A nanobody against a UspA domain protein

The surface this nanobody covers is a patchwork of charge. A helix offers glutamates and a tyrosine, with a serine just beyond it, while nearby strands present lysines and an arginine. It belongs to a UspA domain-containing protein from candidate division MSBL1. Every structure and binding outcome here comes from a predictive model, and none has been measured.

Target sequence: MSKEKVERVLIPYFGTDRPTRAQEEALRRLKKGGKLYFLHITDKAPAKSVRYKTGDLGEKSELIQNIQEAQKELQEKVAGDYAEKAKIDSAKKGVSTKPLYVVGKPAEEVLKAIEEYSIQLVVVERWRGKIAEVFLGDGVKYLKEKAPCKVLTID

Starting nanobody: QVKLQESGGGLVQPGGSLRLSCASSVPVFSFIKIGWYRQAPGKQRELVAGILDDGDTVYADSVKGRFTISRDDAKNTVFLQMNSLTTEDTAVYYCNAFLKERGITNQYWGQGTQVTVSS

Folding the sequences together gives this model.
Amino acid sequence: MSKEKVERVLIPYFGTDRPTRAQEEALRRLKKGGKLYFLHITDKAPAKSVRYKTGDLGEKSELIQNIQEAQKELQEKVAGDYAEKAKIDSAKKGVSTKPLYVVGKPAEEVLKAIEEYSIQLVVVERWRGKIAEVFLGDGVKYLKEKAPCKVLTID
Amino acid sequence: QVKLQESGGGLVQPGGSLRLSCASSVPVFSFIKIGWYRQAPGKQRELVAGILDDGDTVYADSVKGRFTISRDDAKNTVFLQMNSLTTEDTAVYYCNAFLKERGITNQYWGQGTQVTVSS
Repeated sequence: MSKEKVERVLIPYFGTDRPTRAQEEALRRLKKGGKLYFLHITDKAPAKSVRYKTGDLGEKSELIQNIQEAQKELQEKVAGDYAEKAKIDSAKKGVSTKPLYVVGKPAEEVLKAIEEYSIQLVVVERWRGKIAEVFLGDGVKYLKEKAPCKVLTID
Repeated sequence: QVKLQESGGGLVQPGGSLRLSCASSVPVFSFIKIGWYRQAPGKQRELVAGILDDGDTVYADSVKGRFTISRDDAKNTVFLQMNSLTTEDTAVYYCNAFLKERGITNQYWGQGTQVTVSS
């Protein structure tokens, strides 16, 4: 079974995920000297969509926004820690890494990154138990239909 | 703010050469990617060649071996050397760049320069 070797691979991921299986597959697909892009996506969660419905909107809205910002900061810190370990592991295979952090709709942000960095392969790690809500059916299907490069899913 | 100015287009016979230039109002090494797209009448705009922020170059399959993209950081200019031109290369060529500004990636386009390959 022939597998193409490429120069630039993108791994989109979310929250506090550690996409180690996608990383392993990407490293098998990358040439020495290739680059592995880790795209951490914070879904555009409108602060208003989590507003409490009780009528004390002013203070609870500010509290909810502060909690959301703290969660975003935690997710970015965890993503940074993963990216640093992935950098070390990838370097053992002659592959450099580039962490990217974006806020937006998952499929749209992946399509933008493909164009911006001329990505040749996207590897998406699927979670056991169908947990990646942002990539449930519609998102991954849409991405596979619209992407100008191959999109591979890993179970 | 960011301005991209193309030059070097024109009329050329098949088999001939042209060199396109794209002057940038900001340092070219600051772009995520800068390069050239083209659009022929009735067709969609397509990537021709690009330079990524790590210096890697990319080319459309239809131009590999004939076109060479390069940059001169001191002149803030990107060049596209086009050799062995055919009528299939007739198009408007656009300089295009991606720049990350305050956490948002913005895309910039030049006005375009016409390349016409005909006898």

Numbering runs sequentially along each chain, without an antibody scheme. Swaps are always in the binder, and each mutant is compared with the parent, the best design so far.

At the start, the binder's Ile32 and Lys33 in CDR1, Phe98 and Thr105 in CDR3, and framework Tyr37 meet the target's stretch from Glu115 to Ser118. CDR2 touches the end of that stretch and reaches the target's Arg8, Lys35 and Lys98.

Mutant 1. What happens when CDR3 takes two smaller side chains, Phe98Val and Thr105Gly? Prediction: the mutant ranks far worse. In the parent, Phe98 lies against the target's Glu115 and Glu116, and Thr105 against Glu116. The mutant has no reliable placement, so its contacts are unknown. Both swaps remove surface that covers the helix, a plausible cause of the loss.

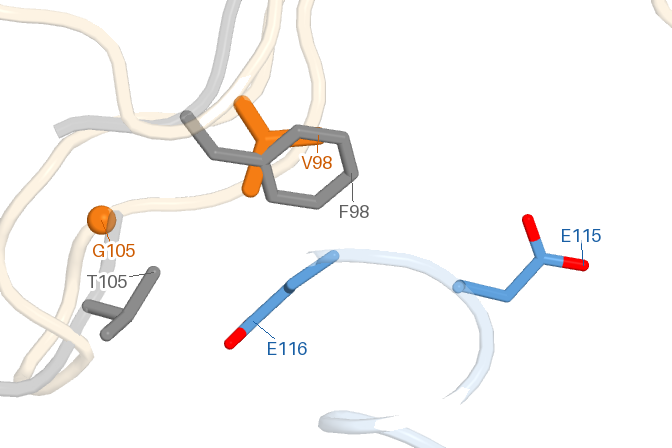
Phe98Val and Thr105Gly beside the target's Glu115 and Glu116, with old side chains gray, new ones orange and target residues blue. Dashes in these pictures mark polar contacts in a single prediction; the discussion ignores those that don't recur across predictions.

Mutant 2. How does Asp54Lys in CDR2 fare together with Phe98Glu in CDR3? Prediction: it comes out far behind. Asp54 forms a salt bridge with the target's Lys35, and Phe98 rests on glutamates. Each swap would bring like charges together, which may be why the model cannot settle on a complex.

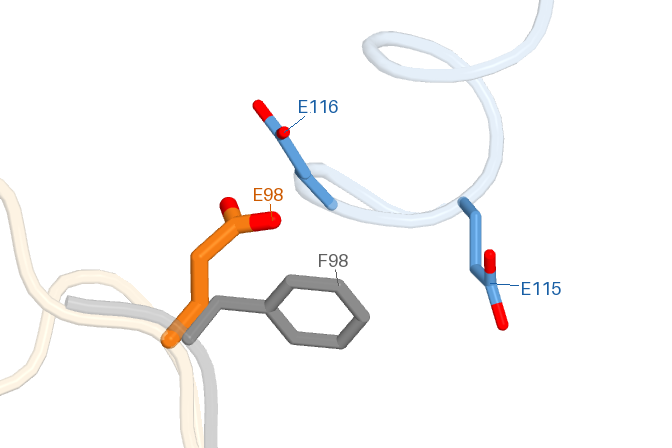
Phe98Glu laid onto the parent's pose, near the target's Glu115 and Glu116.

Mutant 3. What if two CDR2 aspartates become neutral, through Asp54Asn and Asp56Phe? Prediction: the pair is predicted to bind much worse. Asn54 cannot keep the salt bridge to the target's Lys35, and Phe56 replaces an acid that grazes the target's Arg8. The docking becomes uncertain, perhaps because this basic patch needs negative charge opposite it.

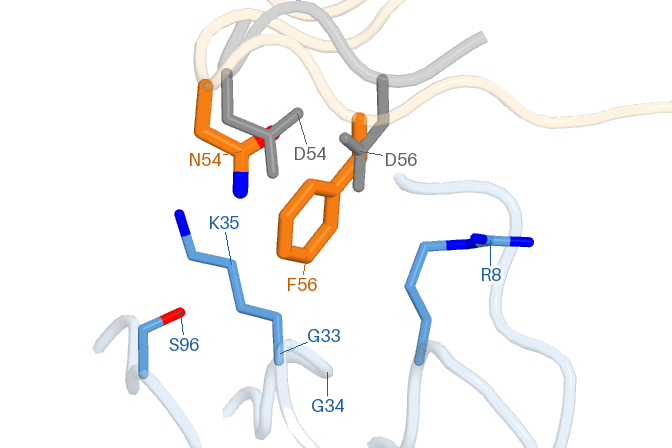
Asp54Asn and Asp56Phe with the target's Arg8, Lys35 and Ser96.

Mutant 4. What comes of the conservative CDR2 swaps Leu52Ile and Val58Thr? Prediction: the mutant is far inferior by the score. Leu52 nestles against the target's Arg8 and Tyr117, and Val58 against Ser118. Isoleucine branches closer to the backbone, and threonine trades a methyl for a hydroxyl. Either could disturb a close fit, but no dependable structure emerges to tell us which.

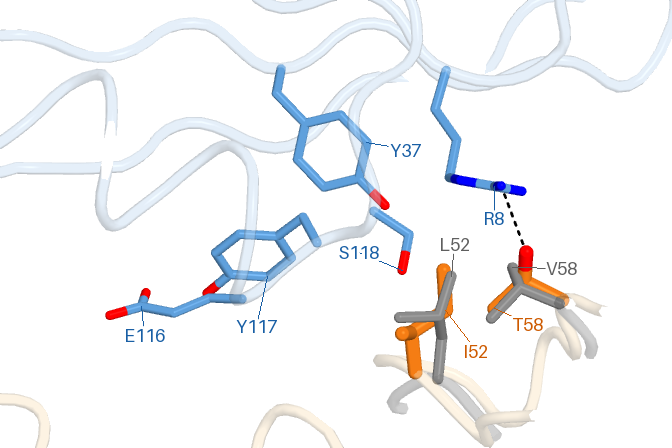
Leu52Ile and Val58Thr near the target's Arg8, Tyr117 and Ser118.

Mutant 5. Where does Asp53Met in CDR2, with Phe98Ala in CDR3, leave the design? Prediction: it underperforms heavily in silico. Methionine cannot replace the salt bridge from Asp53 to the target's Lys98, and alanine removes the ring covering the target's Glu115 and Glu116. The binding mode is unresolved, and the two losses cannot be weighed separately.

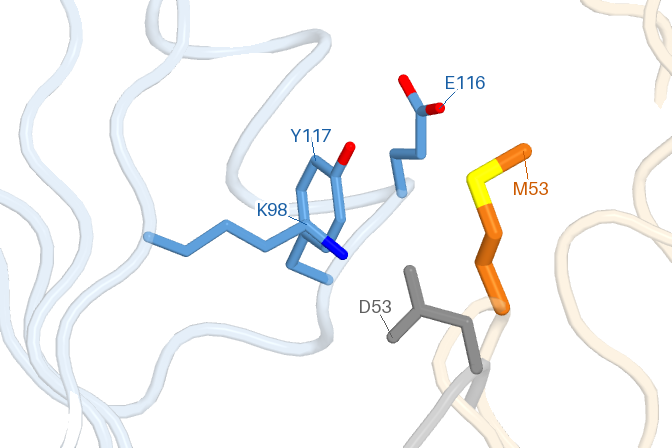
Asp53Met with the target's Lys98, Glu116 and Tyr117.

Mutant 6. What about shorter polar side chains, Lys33Asn in CDR1 and Gln107Ser in CDR3? Prediction: this mutant ranks worse. Lys33 hydrogen-bonds to the target's Ser118 and to the backbone of Glu115, while Gln107 only brushes Glu115. The new complex is too uncertain to read. Asparagine probably falls short of the lysine's partners, though the serine may also contribute.

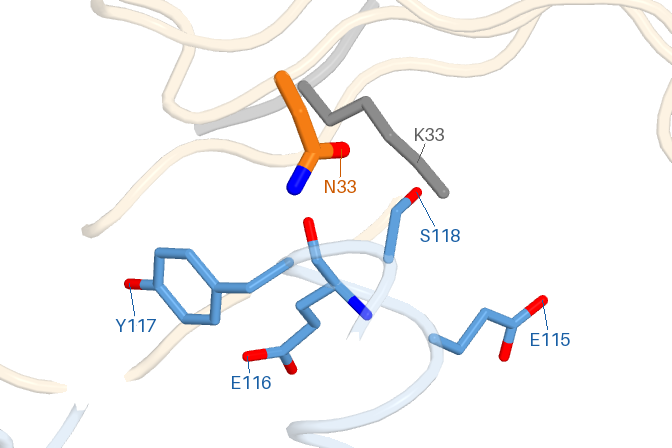
Lys33Asn laid onto the parent's pose, beside the target's Glu115 and Ser118.

Mutant 7. How do Ile32Leu in CDR1 and Asp54Asn in CDR2 do together? Prediction: they come out well behind the parent. Ile32 leans on the target's Tyr117, and leucine would reshape that contact. Asn54 again gives up the charge facing the target's Lys35. Both mutants carrying it lack a trustworthy placement, which casts suspicion on it without isolating it.

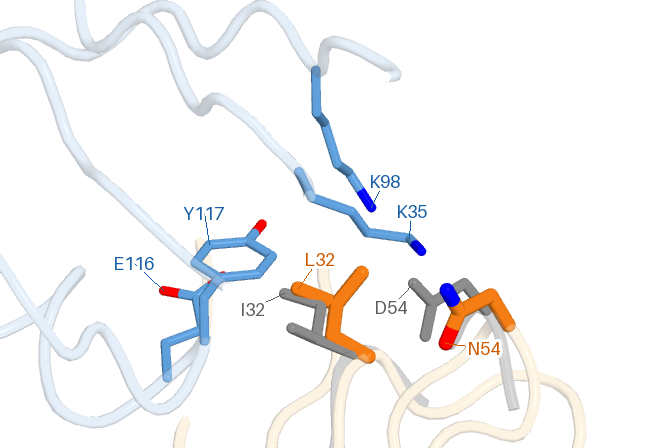
Ile32Leu and Asp54Asn with the target's Lys35, Lys98 and Tyr117.

Mutant 8. What does Leu52Tyr do on its own in CDR2? Prediction: binding is predicted to be much worse. Here a single swap is responsible. Leucine fits against the target's Arg8 and Tyr117, whereas the tyrosine mutant finds no convincing position. The hydroxyl at the ring's tip may lack room or a hydrogen-bonding partner.

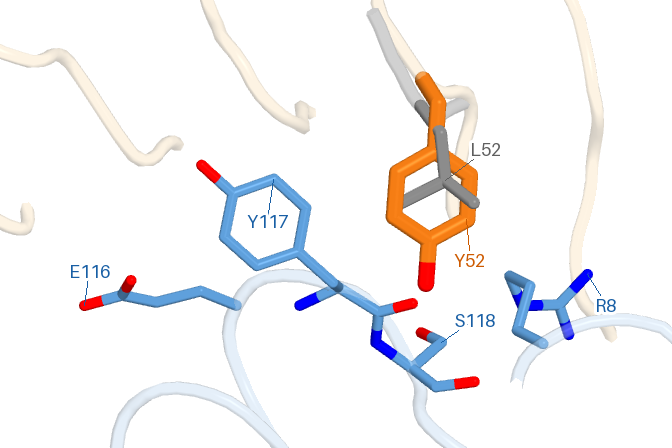
Leu52Tyr laid onto the parent's pose, near the target's Arg8 and Tyr117.

Mutant 9. What follows from Asp54Glu in CDR2 and Thr105Val in CDR3? Prediction: the mutant outperforms the parent in silico. Glu54 keeps the salt bridge to the target's Lys35 and also reaches Lys98, while Val105 touches the target's Glu116 as threonine did. The binder's Asp56 now pairs with Lys35, although Leu52 loses the target's Arg8. A longer acid plausibly suits these lysines, but the valine may share the credit. Both swaps pass into the new parent.

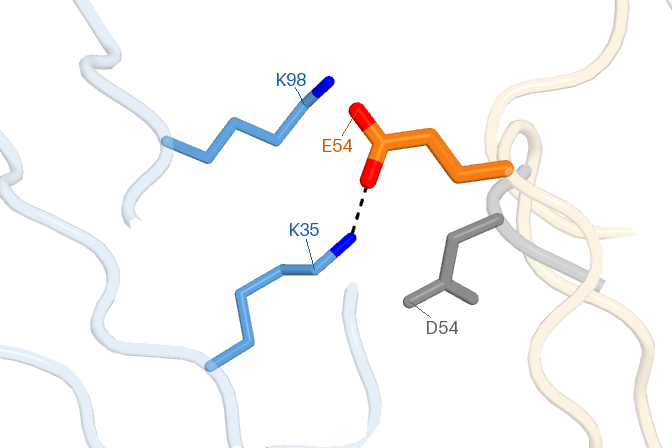
Asp54Glu with the target's Lys35 and Lys98.

Mutant 10. How does the single CDR3 swap Gln107Arg compare? Prediction: it is predicted to bind better. Where glutamine hardly reaches the target's Glu115, arginine forms a salt bridge with it. Elsewhere, the binder's Leu52 regains the target's Arg8, and Glu54 lets go of the target's Lys98. The gain belongs to this swap, most likely because a long, positive side chain complements the acidic helix. Arg107 is carried forward.

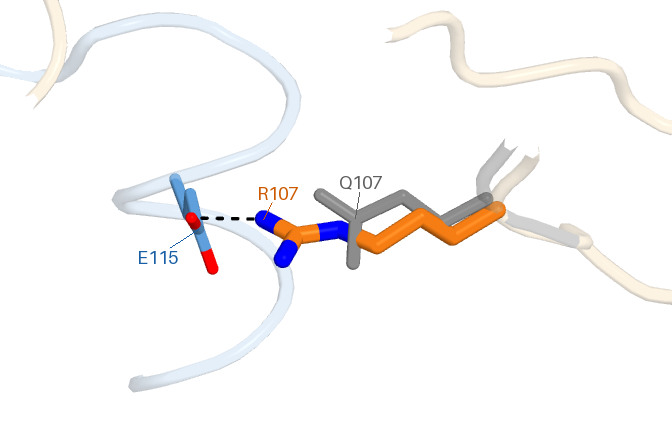
Gln107Arg with the target's Glu115.

Mutant 11. What if CDR1 takes Ile32Lys and Lys33Ser, shifting its lysine by one position? Prediction: the mutant ranks far below the parent. A charge replaces the hydrophobic contact with the target's Tyr117, and serine is probably too short for Lys33's bonds to Ser118 and the Glu115 backbone. No firm complex appears, suggesting that a lysine next door is no substitute.

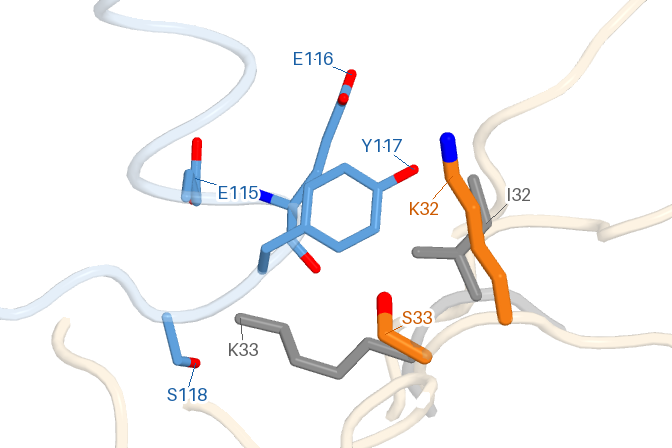
Ile32Lys and Lys33Ser laid onto the parent's pose, by the target's Glu115, Tyr117 and Ser118.

Mutant 12. How does Lys33Thr in CDR1 combine with Phe98His in CDR3? Prediction: the result is greatly inferior by the score. Threonine lacks the lysine's reach toward the target's Glu115 and Ser118. Histidine keeps a ring for Glu115 and Glu116, but a smaller, more polar one. With the placement in doubt, either swap could be responsible.

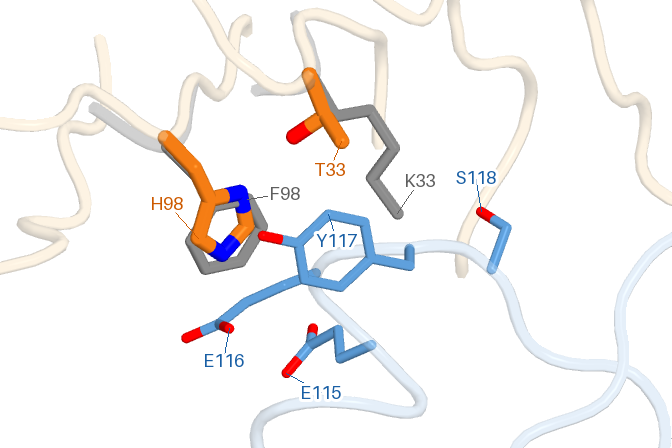
Lys33Thr and Phe98His laid onto the parent's pose, near the target's Glu115, Glu116 and Ser118.

Mutant 13. What happens when CDR3 redistributes its bulk through Phe98Val and Val105Leu? Prediction: it underperforms by a wide margin in silico. Both original residues touch the target's Glu116, and Phe98 also covers Glu115. The mutant has no stable predicted arrangement. Leucine apparently cannot make up for the missing ring, and may itself fit poorly.

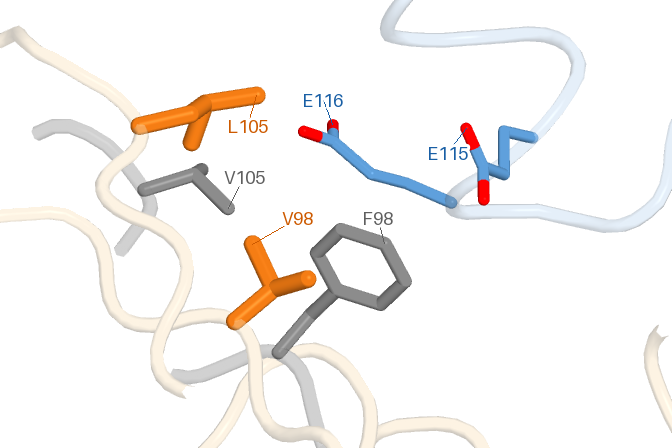
Phe98Val and Val105Leu beside the target's Glu115 and Glu116.

Mutant 14. Where do Lys33Leu in CDR1 and Val58His in CDR2 rank? Prediction: they rank much worse. Both positions meet the target's Ser118 in the parent. Leucine's side chain cannot donate hydrogen bonds, and histidine puts a polar ring where a compact valine sits. Either change might explain why the model cannot place this binder.

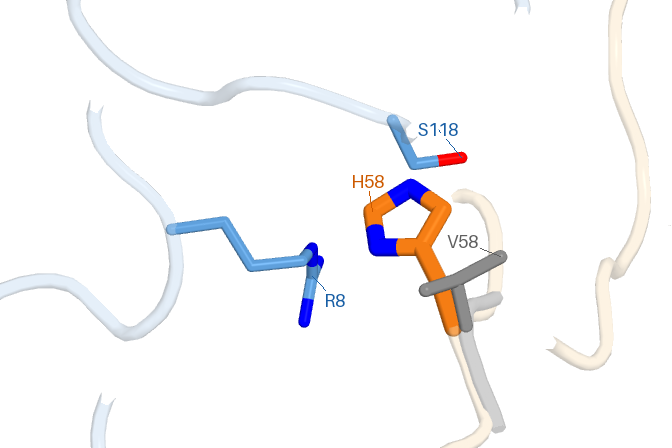
Val58His laid onto the parent's pose, with the target's Arg8 and Ser118.

Mutant 15. What do the aromatic swaps Glu54Trp and Val58Tyr bring to CDR2? Prediction: the mutant comes out far behind. Tryptophan removes the salt bridge to the target's Lys35, and tyrosine may crowd the target's Ser118. The new contacts cannot be determined, but every mutant lacking an acid at binder position 54 has fared badly.

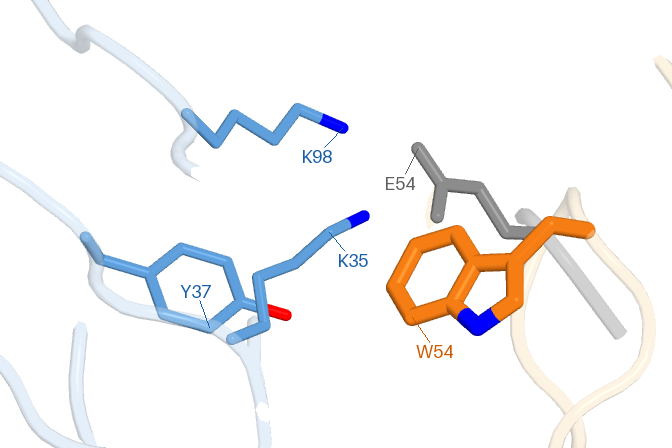
Glu54Trp laid onto the parent's pose, near the target's Lys35, Tyr37 and Lys98.

Mutant 16. What about the adjacent CDR2 swaps Leu52Tyr and Asp53Pro? Prediction: this pair is expected to bind far worse. Tyrosine again replaces the leucine against the target's Arg8 and Tyr117. Proline removes the salt bridge to the target's Lys98 and constrains the loop's backbone. The docking is unreliable, and since tyrosine alone did badly earlier, we learn little about proline.

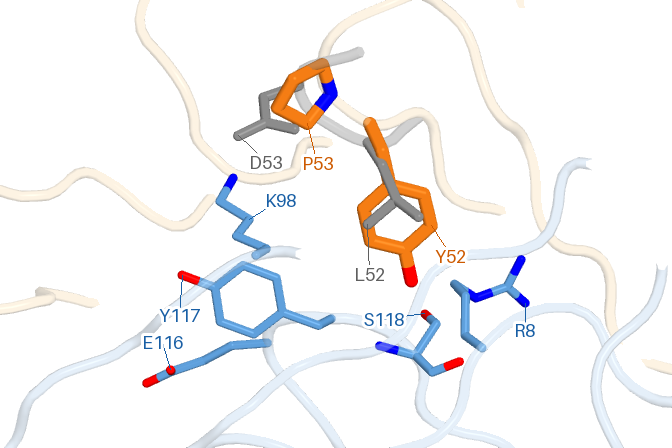
Leu52Tyr and Asp53Pro laid onto the parent's pose, with the target's Arg8, Lys98 and Tyr117.

Mutant 17. How do the like-for-like swaps Lys33Arg in CDR1 and Val58Ile in CDR2 perform? Prediction: they are markedly inferior by the score. Arg33 keeps the hydrogen bond to the target's Glu115 backbone but loses the one to Ser118, which Ile58 still touches. The binder's Tyr37 also loses its bond to Glu115, and Leu52 parts from the target's Arg8. The bulkier side chains may nudge the surfaces out of register, even with charge preserved.

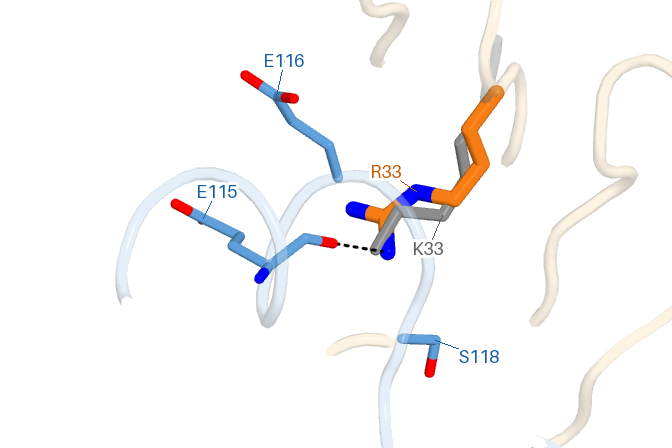
Lys33Arg with the target's Glu115, Glu116 and Ser118.

Mutant 18. What comes of Leu52Phe in CDR2 with Val105Asn in CDR3? Prediction: the mutant comes out ahead. Phe52 keeps leucine's contacts with the target's Arg8 and Tyr117, while Asn105 has no lasting partner where valine touched Glu116. The binder's Ile32 gains the target's Glu116, Glu54 recovers Lys98, and framework Lys64 pairs with the target's Glu7. The binder's Tyr37 loses its hydrogen bond, and Asp53 its salt bridge. A ring without tyrosine's hydroxyl may fill this site well, though neither swap is tested alone. Both are kept.

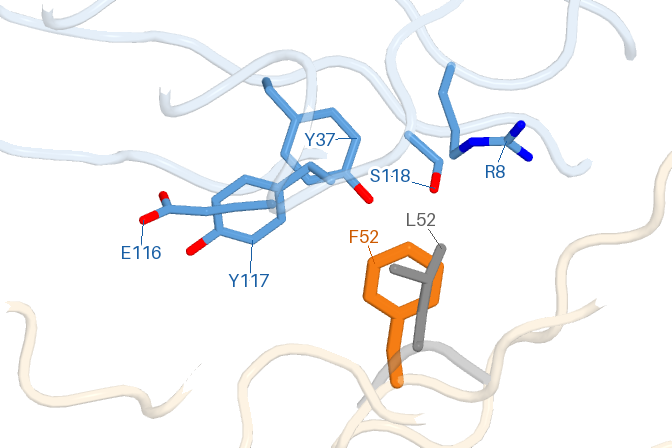
Leu52Phe with the target's Arg8, Tyr37 and Tyr117.

Mutant 18 is the best design overall. It carries Leu52Phe, Asp54Glu, Thr105Asn and Gln107Arg, ranks far better than the start, and has a confidently modelled interface.

Final nanobody: QVKLQESGGGLVQPGGSLRLSCASSVPVFSFIKIGWYRQAPGKQRELVAGIFDEGDTVYADSVKGRFTISRDDAKNTVFLQMNSLTTEDTAVYYCNAFLKERGINNRYWGQGTQVTVSS

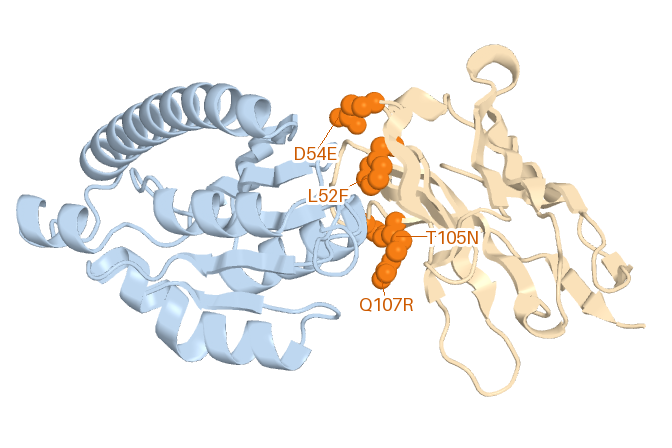
The final complex, with the target pale blue, the binder pale orange and side chains that differ from the start as orange spheres.

What, then, does this target want? Along its acidic helix, the predictions favor long, positive side chains. The binder's Arg107 pairs with the target's Glu115, the only gain traced to a single swap. In the final model, the binder's Arg102 also bridges to the target's Glu109 and Glu116, and Asn106 hydrogen-bonds to Glu116. Opposite the basic strands, the predictions favor acids: the binder's Glu54 ends up with the target's Lys98, and Asp56 with Lys35. At the edge, the binder's Lys64 pairs with the target's Glu7, though it lies near the like charge of Lys31.

Between these regions, shape appears to matter. The favored binder has Phe98 over the target's Glu115 and Glu116, Ile32 against Glu116 and Tyr117, Phe52 against Arg8 and Tyr117, and a compact Val58 by Arg8 and Ser118. Its Lys33 links the target's Glu115 backbone to Ser118. Binder position 105 seems more forgiving.

The predictions argue against tyrosine at binder position 52, against losing the acid at 54, and against replacing Ile32, Lys33, Val58 or Phe98. Only the tyrosine is tested alone, so the other warnings rest on paired swaps.